# Designing a minibinder for an IrrE N-terminal-like domain

A methionine on a strand of the target, an IrrE N-terminal-like domain-containing protein, offers its flexible, nonpolar side chain to the first helix of a 73-residue minibinder. All structures and binding effects here are computed rather than measured, and may be mistaken.

Target sequence: MCAFIEKNYKKIRKKYLLTSPEDLLKQADVDLLPLPLDDNTGGFTMTNDRCSTIVVNSEWDSHYLGFVILHEFSHLVLHGGSSTPYYRRIGAGRFVPKIEHEANELAMKLLLDMHDKDEIKRLTKSQLIYYLGIDEDLLRYIPKFTR

Starting binder: SNEEAERIAINVLSYLIKFGTEGLTEEVVEEMLHNVKKVLKTSPEVQRLLGEAIKKNKDDPIFMDALEKVLSQ

Each candidate edits the reference, meaning the best binder so far. Edited positions always belong to the binder.

## Candidate 1

Q: Binder V28, in helix 2, rests against target P36 and L37. True or false: V28->N strengthens binding.

A: False; predicted binding weakens, and the binder cannot be placed reliably. A polar amide probably suits this nonpolar loop less well than valine.

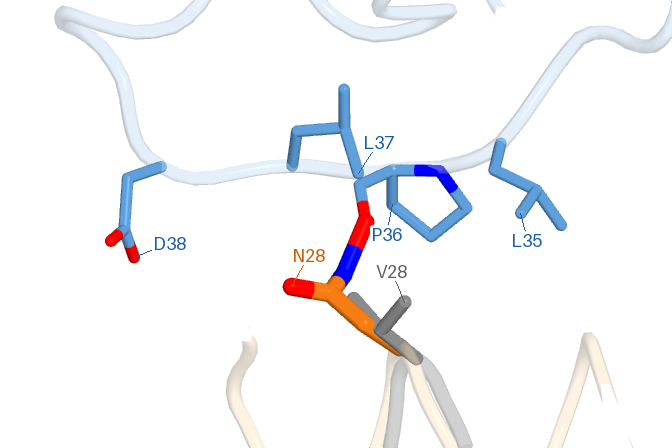
V28->N is shown with the old side chain gray, the new one orange, and target L35, P36, L37 and D38 blue. Only one of the repeated predictions is pictured each time, with dashes for its possible hydrogen bonds; the description keeps to bonds found in a majority of the models.

## Candidate 2

Q: In helix 1, E4 lies near the like-charged target D31. Binder N11 nestles among target M46, T47, C51, S52 and T53, hydrogen-bonding to N48 and T53. What verdict would you give E4->R with N11->H?

A: Unfavourable; predicted binding goes down, with no dependable pose. Histidine may crowd this enclosed spot, though the edits' effects cannot be separated.

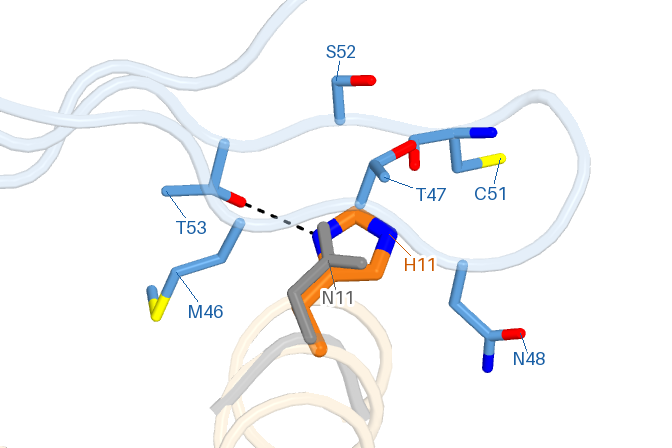
N11->H appears among target M46, N48, C51 and T53.

## Candidate 3

Q: V12, in helix 1, touches target M46. Can V12->E be regarded as beneficial?

A: No, it is predicted to be highly detrimental. The new contacts are uncertain, but burying a charge against methionine is probably costly.

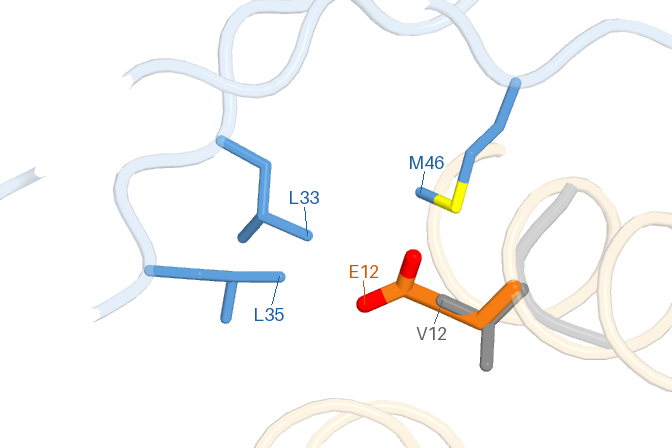
V12->E is overlaid on the reference pose near target L33, L35 and M46.

## Candidate 4

Q: In helix 1, R7 forms a salt bridge with target D31 and touches C51, while binder Y15 lies against target F44 and M46. Do R7->Y and Y15->H together improve or spoil binding?

A: They spoil predicted binding severely, leaving no trustworthy placement. Losing the charge pair and shrinking the aromatic ring could both contribute.

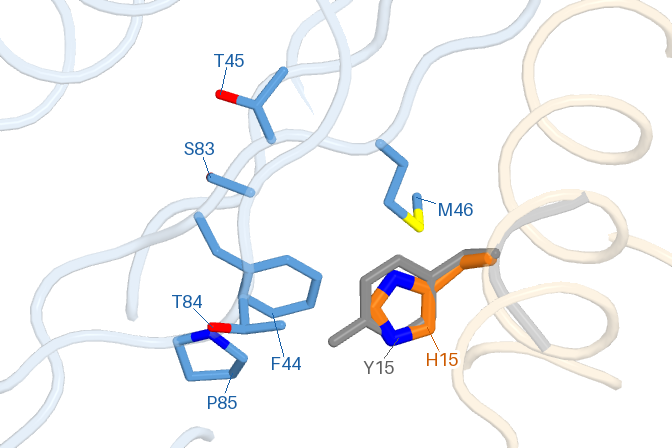
Y15->H is overlaid on the reference pose near target F44 and M46.

## Candidate 5

Q: Binder R7 pairs with target D31, F19 in helix 1 touches target S82 and T84, and M32 in helix 2 meets target L35. True or false: R7->K, F19->Y and M32->R strengthen binding.

A: False; modelled binding gets far weaker, and the interface is unresolved. Placing arginine's charge beside leucine is one possible cause.

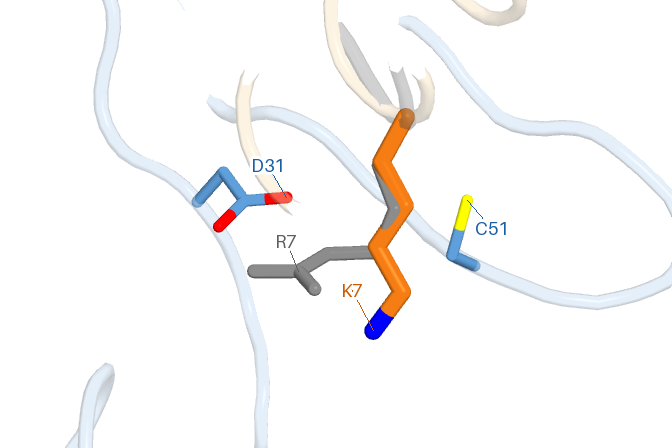
R7->K is overlaid on the reference pose beside target D31 and C51.

## Candidate 6

Q: Binder E4 and R7 sit by target D31, and binder Y15 covers target F44 and M46. How would you judge E4->Y, R7->Y and Y15->F?

A: Unfavourably; expected binding drops, and no clear pose emerges. Phenylalanine preserves the ring, so the missing salt bridge is a plausible suspect.

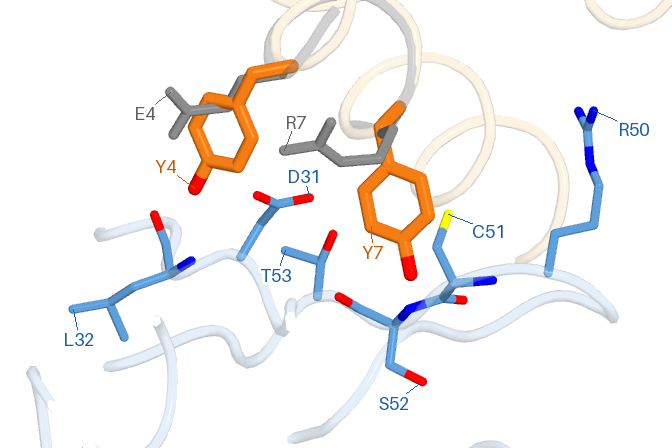
E4->Y and R7->Y are overlaid on the reference pose near target D31 and C51.

## Candidate 7

Q: Target D31 faces a like charge in binder E4 and an opposite one in binder R7. Is E4->R with R7->L beneficial?

A: No, it is computed to be detrimental, with the binder's position in doubt. Arginine at position 4 apparently cannot stand in for arginine at 7.

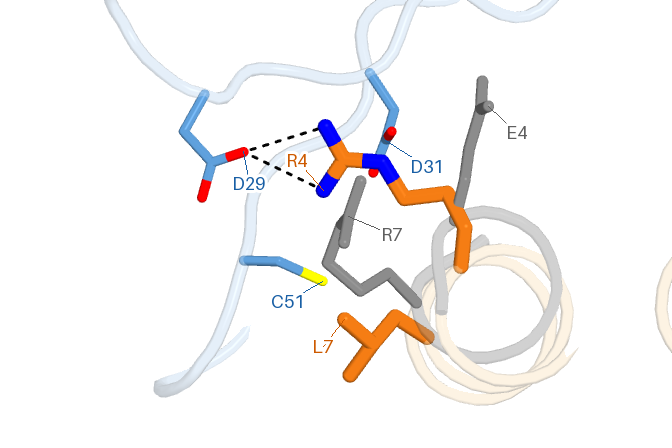
E4->R and R7->L appear with target D29, D31 and C51.

## Candidate 8

Q: Binder E31, in helix 2, leans on target P36. Does E31->K tend to improve or spoil binding?

A: It spoils predicted binding. Proline has no charge for lysine to pair with, and there are no reliable contacts to explain the decline.

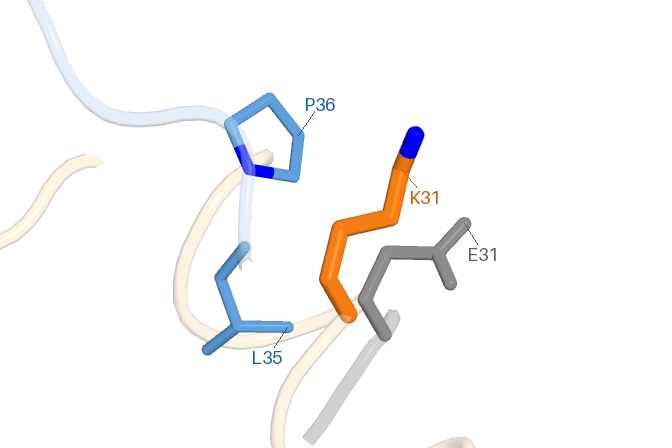
E31->K appears beside target L35 and P36.

## Candidate 9

Q: Binder N11 hydrogen-bonds to target N48 and T53, V12 touches target M46, and F19 meets target S82 and T84. True or false: N11->Q, V12->I and F19->N strengthen binding.

A: False; computed binding weakens, without a settled arrangement. The longer amide may fit poorly, or the lost ring may matter.

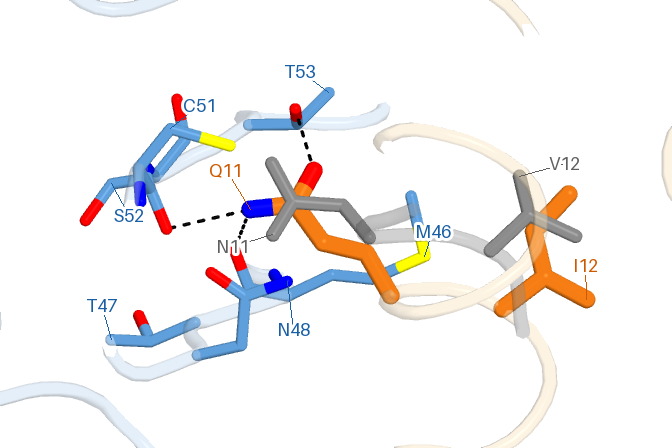
N11->Q and V12->I appear near target M46, N48 and T53.

## Candidate 10

Q: Binder R7 bridges to target D31, and binder Y15 contacts target F44 and M46. What is your verdict on R7->K with Y15->H?

A: Very unfavourable; predicted binding falls steeply, and the pose is unreliable. Each edit also features in an earlier large loss, so neither can take sole blame. Both shorten the side chain's reach, which may matter.

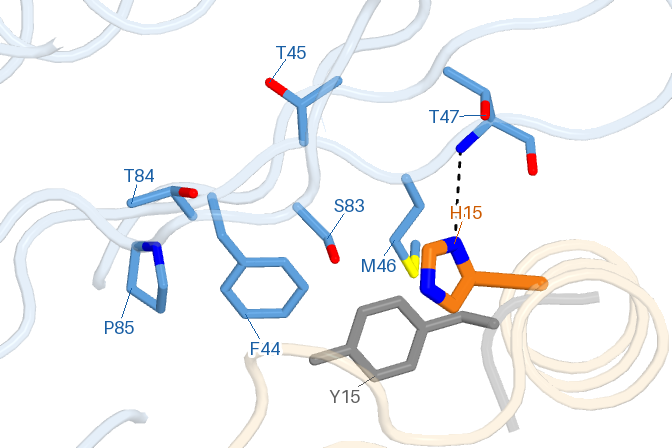
Y15->H appears near target F44, M46 and S83.

## Candidate 11

Q: Binder M32 touches target L35, and E45 in helix 3 forms a salt bridge with target R50. Can M32->W with E45->D be considered helpful?

A: No, it is predicted to be very harmful, and no convincing complex forms. Tryptophan may be too bulky, or aspartate too short for the bridge.

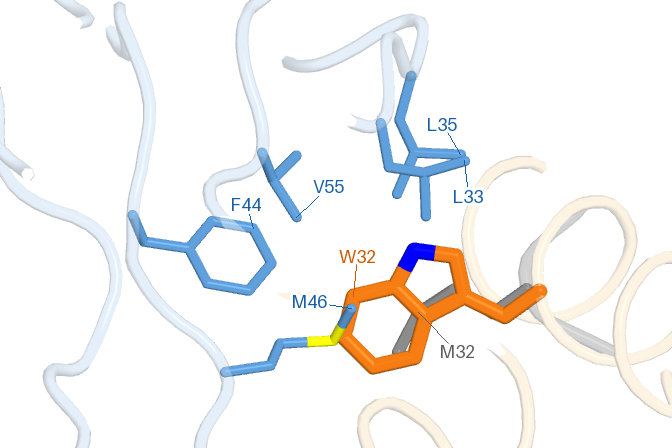
M32->W is overlaid on the reference pose near target L35, F44 and M46.

## Candidate 12

Q: Binder N11 and Y15 both touch target M46, and binder E31 meets target P36. Do N11->F, Y15->E and E31->F improve or spoil binding?

A: They spoil modelled binding badly, leaving the contacts undefined. Crowding at position 11 and a charge against the nonpolar patch are both plausible causes.

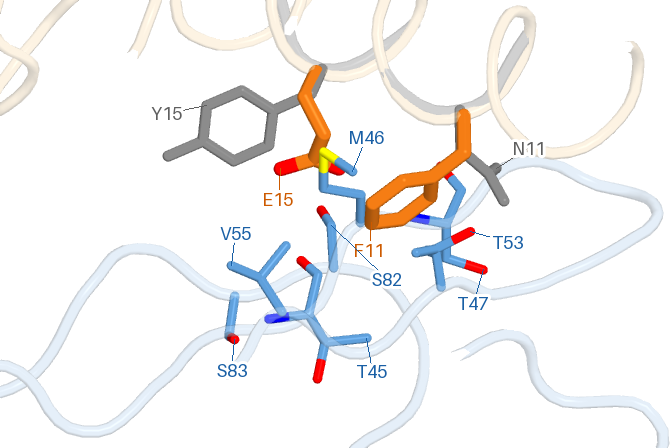
N11->F and Y15->E are overlaid on the reference pose near target M46, T53 and S83.

## Candidate 13

Q: Binder E4 is near target D31, loop residue E22 has no lasting target contact, and binder E31 touches target P36. True or false: E4->Q, E22->P and E31->L strengthen binding.

A: True, predicted binding improves, and this becomes the reference. Q4 hydrogen-bonds to target D31, and L31 lies against target L35 and P36. Meanwhile, binder I8 leaves target L33, and binder E27 slips from target P36. Relieved repulsion and better nonpolar packing probably help, and proline may stiffen the loop, but no edit is tested alone.

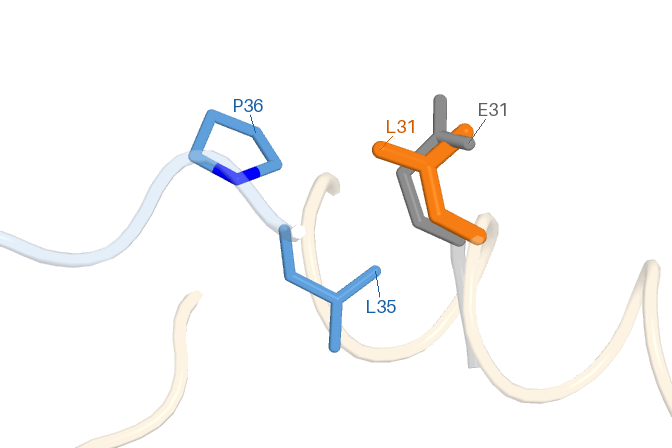
E31->L appears beside target L35 and P36.

## Candidate 14

Q: Binder N11 still hydrogen-bonds to target N48 and T53, and binder V12 touches target M46. What verdict would you give N11->S with V12->I?

A: Highly favourable; predicted binding rises greatly, and both edits carry forward. S11 keeps a hydrogen bond to target T53, and both new residues touch target M46. Binder R7 now also presses against target D31, I10 meets target C51, and S14 hydrogen-bonds to target N48. Smaller serine may let the helix settle while isoleucine adds nonpolar bulk, though their shares are unknown.

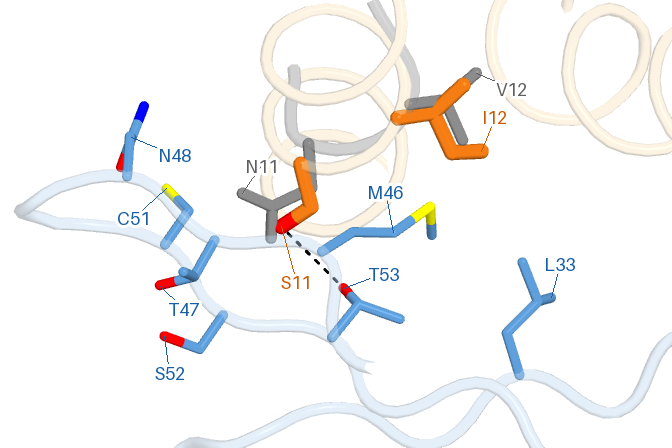
N11->S and V12->I appear with target M46, N48, C51 and T53.

## Candidate 15

Q: K18, in helix 1, grazes target T47, and binder M32 touches target L35. Is K18->T with M32->L beneficial?

A: No, it is predicted to be detrimental. L32 keeps target L35 and adds M46, and binder S11 hydrogen-bonds to the target's C51 backbone. However, T18 makes no persistent contact, and binder R7 loses its packing against target D31. These losses may outweigh the gains.

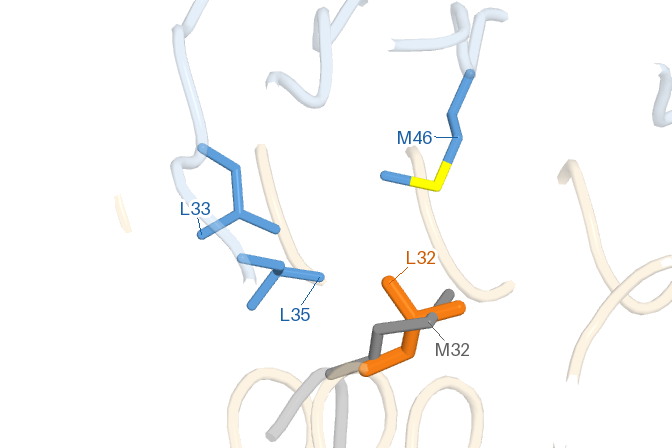
M32->L appears near target L33, L35 and M46.

## Candidate 16

Q: S14 in helix 1 hydrogen-bonds to target N48, loop residue L24 rests on target F44, and E27 in helix 2 brushes target P36. Do S14->T, L24->I and E27->L improve or spoil binding?

A: They spoil expected binding severely. T14 and L27 preserve the old contacts, but I24 loses target F44, and binder F19 loses target S83. Isoleucine's different branching may disturb the packing around this loop.

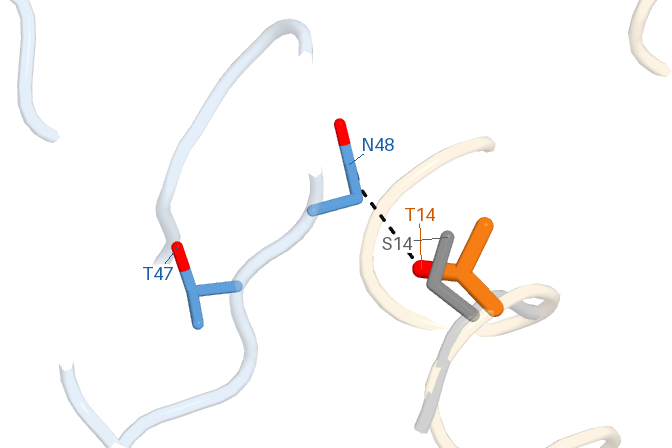
S14->T appears beside target T47 and N48.

## Candidate 17

Q: In helix 1, I8 touches target D31 and I10 touches target C51, while binder E45 pairs with target R50. True or false: I8->D, I10->W and E45->W strengthen binding.

A: False; predicted binding is much weaker, with no credible placement. Repulsion from target D31, added bulk and a broken salt bridge could each contribute.

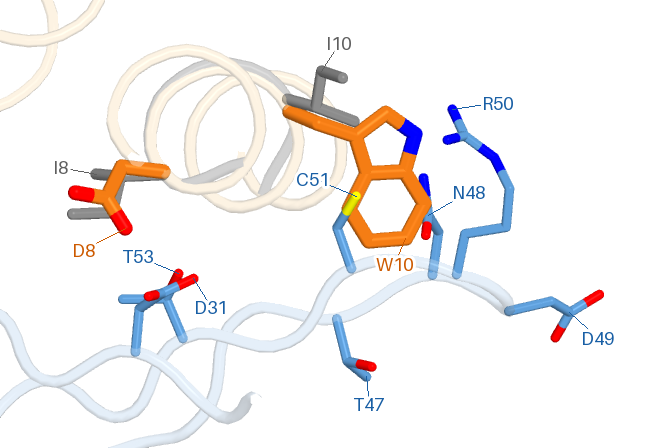
I8->D and I10->W are overlaid on the reference pose near target D31, R50 and C51.

## Candidate 18

Q: L71, in helix 4, makes no sustained contact with the target. How would you judge L71->M?

A: Favourably; computed binding goes up, and this becomes the reference. M71 makes no sustained contact either, so the interface does not explain the gain.

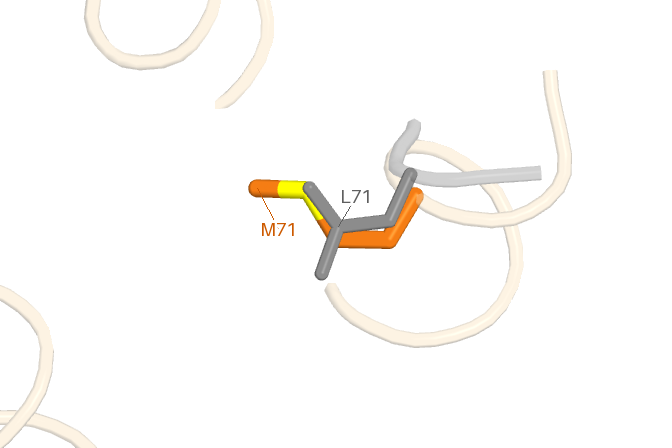
L71->M is shown with no target residue close enough to draw.

## Candidate 19

Q: Binder S11 touches target M46 and hydrogen-bonds to target T53. Can S11->F be regarded as beneficial?

A: No, it is predicted to be strongly detrimental, and the pose becomes uncertain. Phenylalanine lacks the hydroxyl and probably overfills the space, consistent with the other large residues tried here.

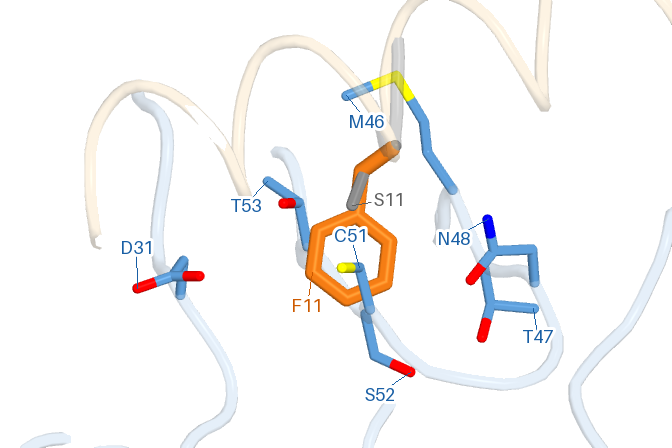
S11->F is overlaid on the reference pose among target M46, N48, C51 and T53.

## What this target wants

The best design overall is candidate 18: SNEQAERIAISILSYLIKFGTPGLTEEVVELMLHNVKKVLKTSPEVQRLLGEAIKKNKDDPIFMDALEKVMSQ

It carries E4->Q, N11->S, V12->I, E22->P, E31->L and L71->M, and is predicted to bind far better than the start, with a confidently modelled interface.

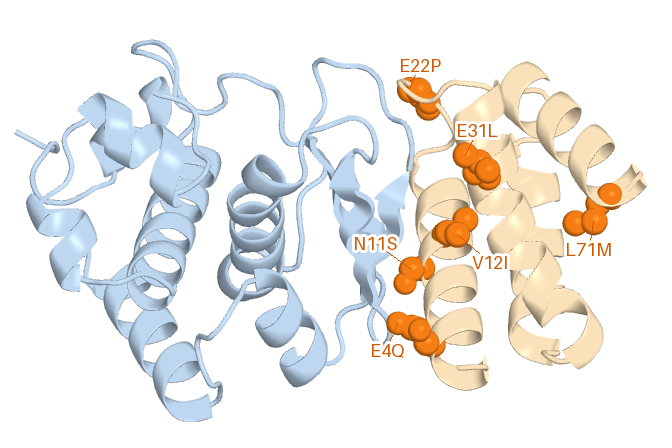
The final complex shows the target in pale blue, the binder in pale orange, and side chains that differ from the start as orange spheres.

The predictions favour an interface carried by helix 1. Around target M46, they prefer a small polar residue at binder position 11, a nonpolar one at 12 and tyrosine at 15. Near target D31, they favour neutral glutamine at 4, arginine at 7 and isoleucine at 8. Binder S14 and K18 supply hydrogen bonds, while I10 and F19 add packing.

Beyond that helix, the favoured design sets aliphatic side chains at 24, 28 and 31 against target F44, L37 and the L35–P36 pair, respectively, and keeps glutamate at 45 for target R50.

The predictions argue against bulk at binder position 11, negative charge at 12, a polar amide at 28 and lysine at 31. Replacing binder R7, Y15, F19, M32 or E45 also looks risky, though that evidence comes only from combined edits.